# Substitutions in a nanobody against a Mov34/MPN/PAD-1 family protein

The target is a Mov34/MPN/PAD-1 family protein from Myxococcales.

Target sequence: MEVAEAAVVVDQDDQPTYWHLPKGRTAASIPDSRDLWMVLWSGRERLAGVAHTHPAGVTQPSSTDLVTFEACEDGLGRRLRWWIVTPTEVMLCTHDETDPRGYRCHPDPTPHAWVEPLRRHSWPPKDPPCATHD

Starting nanobody, numbered sequentially along the chain: EVQLVESGGGTVQPGGSLRLSCEVSGTTDYIYSMGWDRQAPGKQRELVATILGRRIKEYADSVKGRFAISRDKDKNTVYLEMNNLKPEDTAVYYCDVTVLNFRTFTLTKSWGQGTQVTVSS

A model of the two together, with the target as the first chain:
């Protein structure tokens, strides 16, 4: 599969601290991972949030995303920033008790240095005629 | 050990209503989802309704507008309000729960023993 969801953990200085690129990720999903949780937990005091891609361009979190946001925040005991990165847009999702889905998402115009590297992990270049990429 | 106890099944006439309840106990893990499946004789088990987290509700097409799932905000109890029941709703209804263990970050799904719903004149 050429295109797959990718995720990155972002700290309070807006620095990428862990690239989550597990085996089995698809254009529509990233497998849950104990490794990701351990990174979030061990770094929780400086954690700002997590960004993940939606290769198909959907700017809103899925039902699975929303439950994951809620579960992680409950487990960590704190609110995080959740970025959704499409080919053309970056959305910032934060908890909002007044929203029917529990999270409110808005375009994030901030020029985060990790956005383009994250996109490259999700949309790898097409293979040249003489080479392959897995 | 996760335990699920369904109640509220029974026999009703077509057009009638029932309310199923399921109490989930034996876990301190995060309740990722709660829901209901059903299986009629000679048929495959099918998903009826689920509530993801605290508020995201999803329904099978065959029950939309007639059934309503809800969760007690303070308890690990899930309900299914079934209205305008039809003979094709006759089945054993199973409560299900998916829990997330934060130490291992694994999801585990469990089902109850089931409760019979019969819709007949």
């Amino acid at each position: 599969m050429e295109v797959a969801e990718a995720a990155v953990v972002v700290d309070q200085d807006d620095q990428p601290t862990y690239w989550h690129l597990p085996k089995g990720r698809t254009a529509a999903s990233i497998p849950d991972s104990r490794d990701l949780w351990m990174v979030l937990w061990s770094g929780r005091e400086r954690l700002a949030g997590v960004a993940h891609t939606h290769p198909a361009g959907v700017t809103q979190p899925s039902s699975t995303d929303l439950v994951t946001f809620e579960a992680c925040e409950d487990g960590l005991g704190r609110r995080l920033r959740w970025w959704i990165v499409t080919p053309t847009e970056v959305m910032l999702c934060t908890h909002d008790e007044t929203d029917p889905r529990g999270y409110r998402c808005h375009p994030d115009p901030t020029p985060h240095a990790w956005v383009e590297p994250l996109r490259r992990h999700s949309w790898p270049p097409k293979d040249p005629p003489c080479a392959t990429h897995d | 050990e996760v335990q699920l106890v369904e109640s509220g099944g029974g026999t009703v006439q077509p057009g009638g209503s029932l309310r199923l309840s399921c109490e989930v106990s034996g876990t301190t893990d995060y309740i990722y989802s709660m829901g209901w499946d059903r299986q009629a004789p000679g048929k495959q088990r099918e998903l009826v309704a689920t509530i993801l987290g605290r508020r995201i509700k999803e329904y099978a097409d065959s029950v939309k507008g007639r059934f309503a799932i809800s969760r007690d905000k303070d308890k690990n109890t899930v309900y299914l309000e079934m209205n305008n029941l039809k003979p094709e709703d006759t089945a054993v209804y199973y409560c299900d729960v998916t829990v997330l263990n934060f130490r291992t970050f694994t999801l585990t799904k469990s089902w109850g023993q089931g409760t019979q719903v019969t819709v007949s004149s």

Every structure and effect described here comes from computational prediction, not measurement.

## Design 1: Phe105 to Tyr

There is reason to expect that Phe105 to Tyr makes binding neither stronger nor weaker. Either ring at this CDR3 position rests against target Asp32, Ser33, Arg34 and Trp37, so the hydroxyl appears to add little. The starting nanobody remains the baseline.

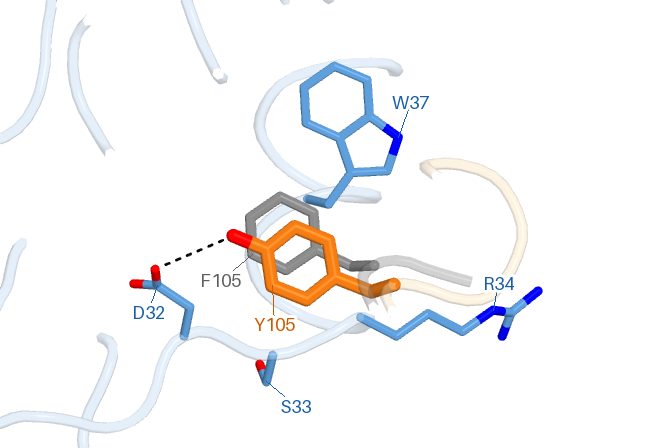
Phe105 to Tyr, with the old side chain gray, the new one orange, and target Asp32, Ser33, Arg34 and Trp37 blue. In every panel, a dashed line is a polar contact in that particular model; the description keeps to bonds found in a majority of the models.

## Design 2: Tyr30 to Leu, Tyr32 to Phe, Gly53 to Arg, Phe102 to Leu

If you make these four substitutions, predicted binding drops sharply. In the baseline, Tyr30 lies against target Ala71 and Asp74, and Phe102 against target Trp37, Ala71 and Gly75. Losing both rings may cost packing, and arginine may crowd the space beside target Val67 and Glu70. The variant cannot be placed reliably, so neither explanation is established.

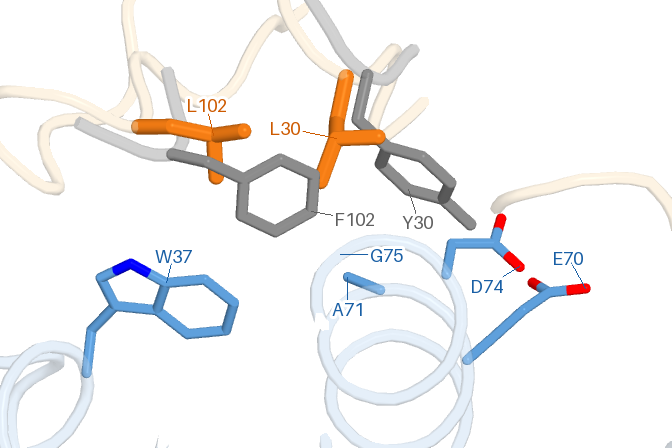
Phe102 to Leu and Tyr30 to Leu, overlaid on the baseline pose near target Trp37, Ala71 and Asp74.

## Design 3: Tyr30 to Arg, Leu100 to Gln, Phe102 to Leu, Thr104 to Ser

These substitutions make predicted binding much weaker. Binder Leu100 and Thr104 only graze target Ala71 and Arg34, respectively, so suspicion again falls on the lost rings at 30 and 102. No dependable complex emerges, and the four effects cannot be separated.

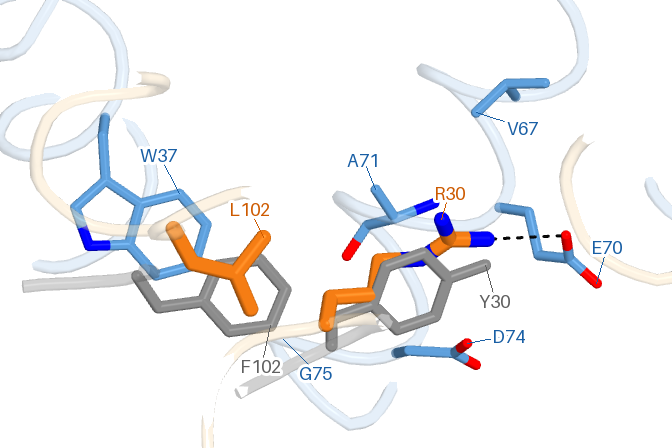
Tyr30 to Arg and Phe102 to Leu, with target Trp37, Glu70, Ala71 and Asp74.

## Design 4: Tyr32 to Asp, Glu58 to Ile

All told, this variant is predicted to bind far more weakly. In the baseline, Tyr32 of CDR1 covers target Val67, and Glu58 of CDR2 hydrogen bonds to target Ser63. Aspartate offers little nonpolar surface, and an isoleucine side chain cannot hydrogen bond. Either loss could matter, but the new arrangement is uncertain.

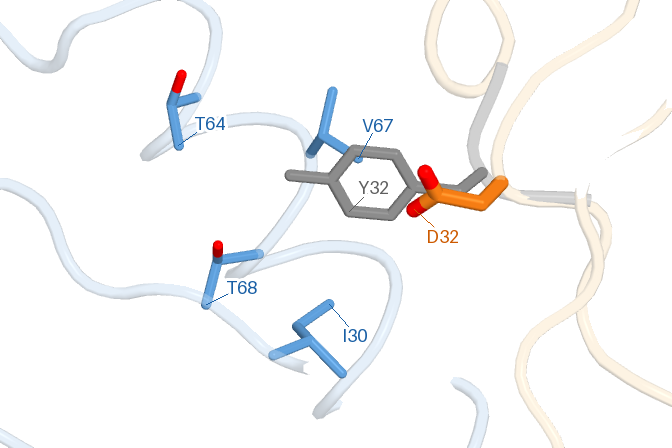
Tyr32 to Asp, with target Thr64, Val67 and Thr68.

## Design 5: Tyr30 to Phe, Tyr32 to Asp, Leu100 to Arg, Phe105 to Val

This combination is expected to leave the nanobody about as able to bind as before. The binder's new Asp32 hardly reaches target Val67, and its Val105 falls short of target Trp37. However, Arg100 forms a salt bridge with the target's own Asp32, Phe30 adds contact with target Glu70, and Phe102 reaches target Cys72. Gains may offset losses, and the baseline is unchanged.

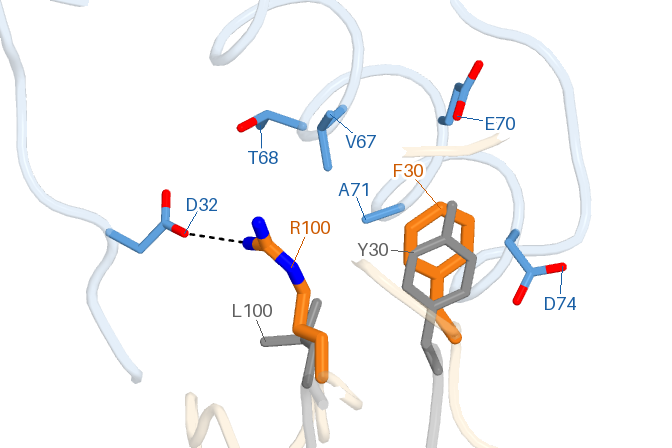
Tyr30 to Phe and Leu100 to Arg, with target Asp32, Glu70, Ala71 and Asp74.

## Design 6: Phe102 to Trp, Phe105 to Leu

There is reason to expect that this pair weakens binding. Both original phenylalanines touch target Trp37. Tryptophan may be too bulky at 102, or leucine may fit poorly at 105, but the modelled complex is too uncertain to decide.

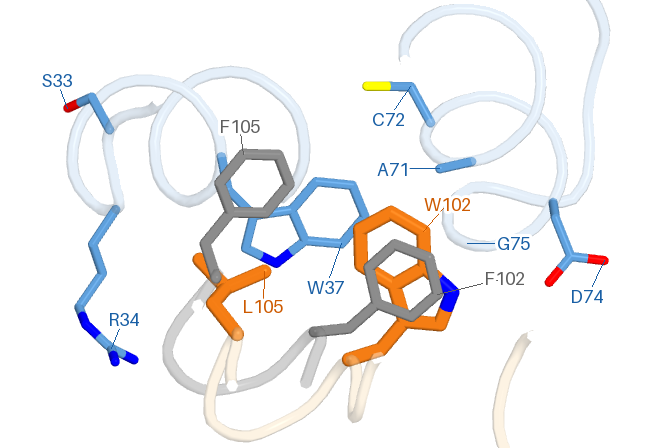
Phe102 to Trp and Phe105 to Leu, with target Arg34, Trp37 and Ala71.

## Design 7: Tyr30 to Phe, Phe105 to Leu

If you make these two substitutions, predicted binding goes down. Leucine removes the ring that meets target Arg34 and Trp37, and its presence in design 6 makes it a suspect. Yet design 5 tolerates both Phe30 and a valine at 105, so ring loss alone is an incomplete explanation. No reliable structure settles the matter.

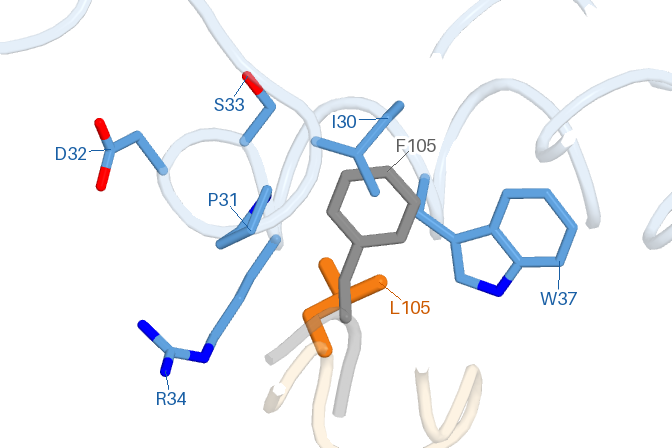
Phe105 to Leu, with target Asp32, Ser33, Arg34 and Trp37.

## Design 8: Arg54 to Tyr

Arg54 to Tyr makes predicted binding weaker. This CDR2 arginine forms a salt bridge with Asp74 on a target helix. The variant's placement is uncertain, but a neutral tyrosine cannot reproduce that charge pairing, which probably explains the loss.

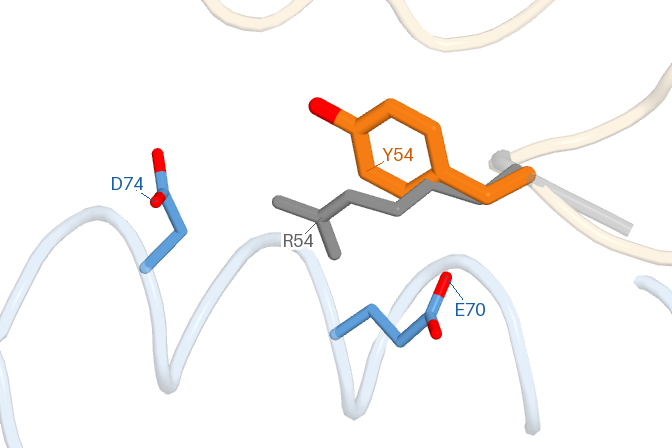
Arg54 to Tyr, with target Glu70 and Asp74.

## Design 9: Arg103 to Glu, Phe105 to Trp

All told, this variant is predicted to bind more strongly. Binder Arg103 only brushes target Arg34, whereas Glu103 hydrogen bonds to it through the binder backbone. Trp105 keeps the contacts with target Asp32, Ser33, Arg34 and Trp37. Relief of charge repulsion and a broader ring could each help, though neither is tested alone. Both substitutions enter the baseline.

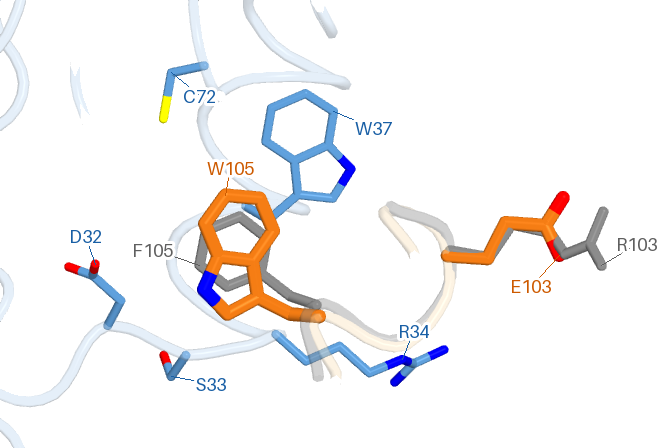
Phe105 to Trp and Arg103 to Glu, with target Asp32, Arg34, Trp37 and Cys72.

## Design 10: Phe102 to Tyr

Phe102 to Tyr is expected to leave the nanobody better able to bind. The ring still sits against target Trp37, Ala71 and Gly75. A backbone hydrogen bond to target Trp37 disappears, but tyrosine adds hydrogen bonds to the target backbone at Ala71 and Gly75. Its hydroxyl seems to anchor the ring at the end of that helix. Tyr102 joins the baseline.

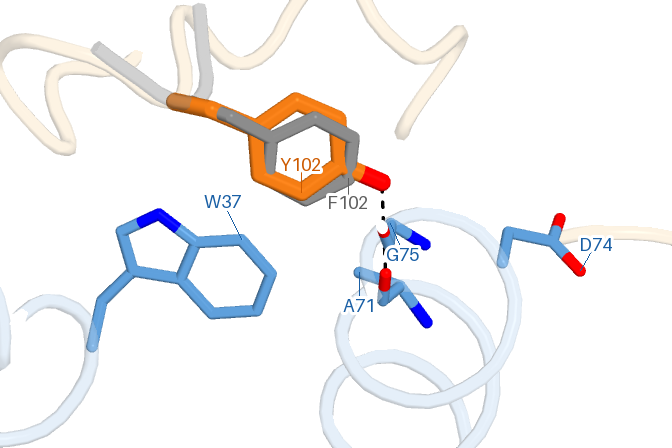
Phe102 to Tyr, with target Trp37, Ala71, Asp74 and Gly75.

## Design 11: Tyr32 to Asn

There is reason to expect that Tyr32 to Asn makes binding much weaker. The short, polar side chain scarcely meets target Val67, and a new contact between binder Tyr30 and that valine apparently cannot compensate. Covering this nonpolar spot seems important. The tolerance of aspartate in design 5 may therefore depend on its accompanying substitutions.

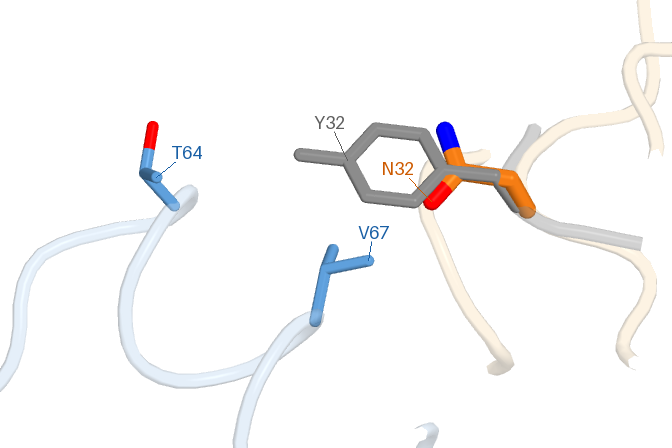
Tyr32 to Asn, with target Thr64 and Val67.

## Design 12: Tyr102 to Asp

If you change Tyr102 to Asp, predicted binding falls steeply. No trustworthy complex results. Aspartate lacks both the ring that meets target Trp37 and the hydroxyl that can reach the target backbone, and burying its charge there is probably costly.

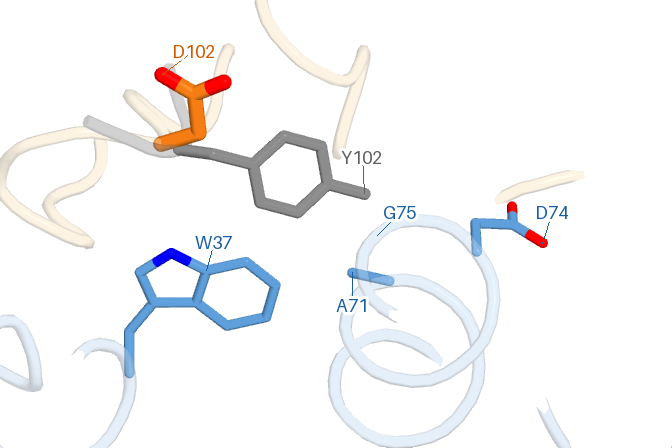
Tyr102 to Asp, with target Trp37, Ala71, Asp74 and Gly75.

## Design 13: Tyr32 to Trp

Tyr32 to Trp makes predicted binding stronger. Tyrosine contacts target Val67, while tryptophan extends over target Thr68 and Ala71 as well. Wider coverage of the helix plausibly accounts for the gain, even though binder Trp105 loses a contact with target Cys72. Trp32 is carried into the baseline.

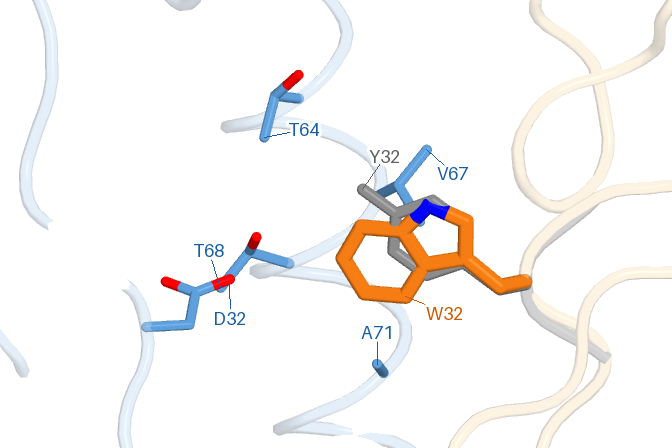
Tyr32 to Trp, with target Val67, Thr68 and Ala71.

## Design 14: Lys57 to Ile, Leu107 to Lys

All told, this variant is predicted to bind about as well as the baseline. Neither original residue touches the target consistently, and nor does Ile57. Lys107 gains a salt bridge with target Asp32 without evident benefit, perhaps because water competes for both charges. The baseline stands.

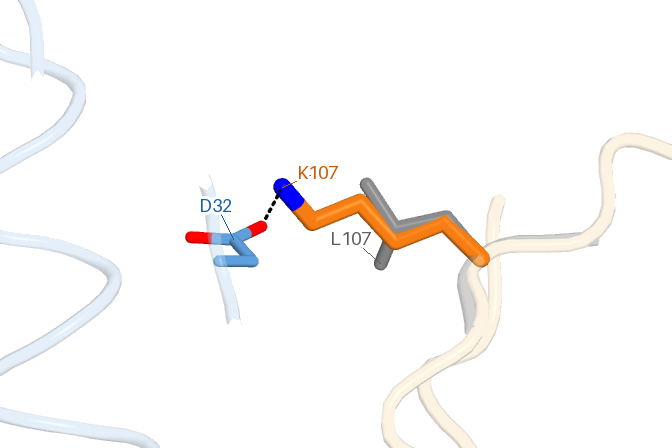
Leu107 to Lys, with target Asp32.

## Design 15: Trp32 to Phe, Gly53 to Asp, Ile56 to Val, Tyr102 to Ser

This combination is expected to leave the nanobody far less able to bind. It shrinks the ring over target Val67, trims the side chain against target Ser63 and Leu66, and introduces an acid near target Glu70. It also removes the ring at 102, which design 12 suggests could be enough. Without a reliable complex, the blame cannot be divided.

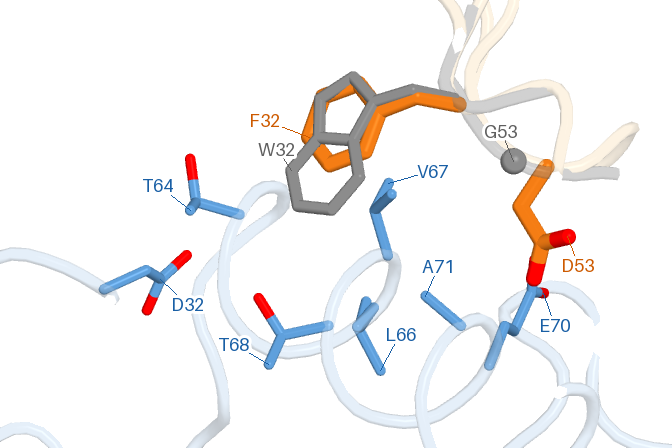
Trp32 to Phe and Gly53 to Asp, overlaid on the baseline pose near target Val67, Thr68 and Glu70.

## Design 16: Thr28 to Ile, Arg55 to Lys, Lys57 to Ile, Leu107 to Lys

There is reason to expect that these substitutions strengthen binding. Like arginine, Lys55 forms a salt bridge with target Glu97, hydrogen bonds to the target backbone at Glu97 and Asp99, and lies against target Arg101 and Gly102. Binder Ile28, Ile57 and, this time, Lys107 make no persistent contact.

Elsewhere, Tyr30 gains target Val67 and Trp105 regains target Cys72, while Trp32 loses target Ala71. These small shifts do not clearly explain the improvement. All four substitutions enter the baseline.

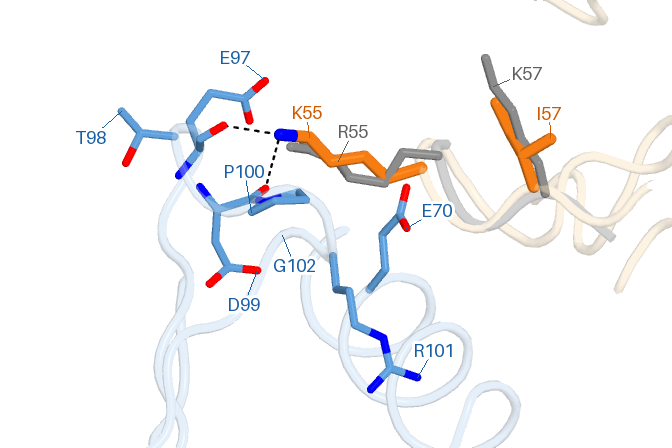
Arg55 to Lys and Lys57 to Ile, with target Glu97, Asp99, Arg101 and Gly102.

## Design 17: Trp32 to Phe, Glu103 to Ala

If you make these two substitutions, predicted binding goes down. Phe32 keeps target Val67 but loses target Thr68. Ala103 retains the backbone hydrogen bond to target Arg34 but gives up the complementary charge. Binder Arg54 also comes near the like-charged target Arg79, and Lys55 loses contact with target Gly102. Either substitution may contribute, and neither is kept.

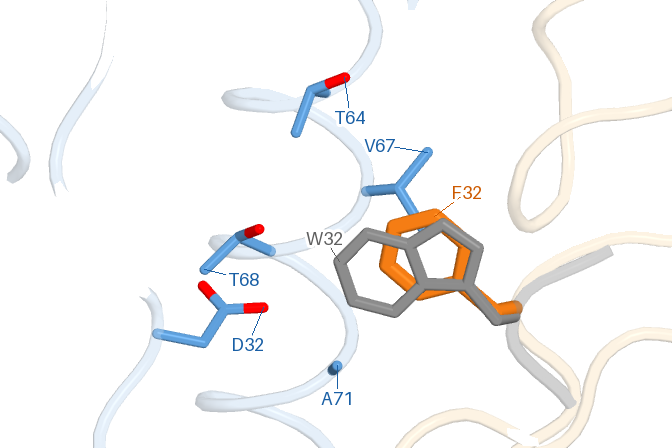
Trp32 to Phe, with target Val67, Thr68 and Ala71.

## The final design

Design 16 is the best overall, with a confidently modelled interface and far stronger predicted binding than the starting nanobody. It carries Thr28 to Ile, Tyr32 to Trp, Arg55 to Lys, Lys57 to Ile, Phe102 to Tyr, Arg103 to Glu, Phe105 to Trp and Leu107 to Lys.

Final sequence: EVQLVESGGGTVQPGGSLRLSCEVSGTIDYIWSMGWDRQAPGKQRELVATILGRKIIEYADSVKGRFAISRDKDKNTVYLEMNNLKPEDTAVYYCDVTVLNYETWTKTKSWGQGTQVTVSS

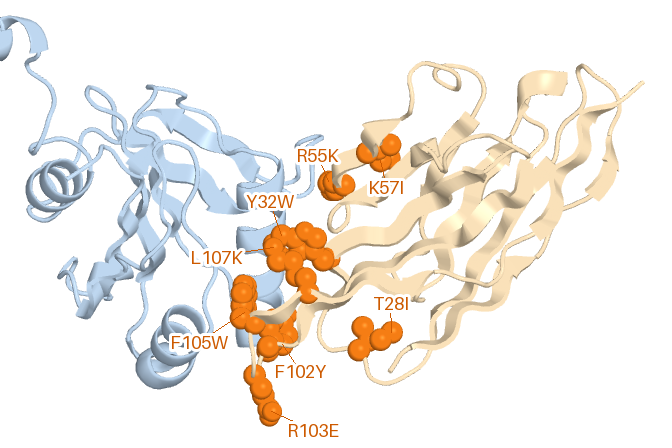
The final complex, with the target pale blue, the binder pale orange and side chains that differ from the start as orange spheres.

## What this target wants from a binder

The predictions favor aromatic side chains against target Trp37 and the helical stretch from Val67 to Gly75. Single substitutions give the clearest support to tryptophan at binder position 32, covering target Val67 and Thr68, and tyrosine at 102, combining packing with hydrogen bonds to the target backbone. Binder Tyr30 and Trp105 extend this surface, and Ile56 meets target Leu66.

Around these rings, the predictions favor complementary charges: arginine at 54 for target Glu70 and Asp74, and lysine or arginine at 55 for target Glu97. Glutamate at 103, beside target Arg34, is favored together with Trp105, although their separate contributions are unknown.

The predictions argue against replacing Arg54 with a neutral ring, putting small polar residues at 102, or putting them at 32 without compensating contacts. Leucine at 102 or 105 also fares poorly, though it is tested only alongside other substitutions.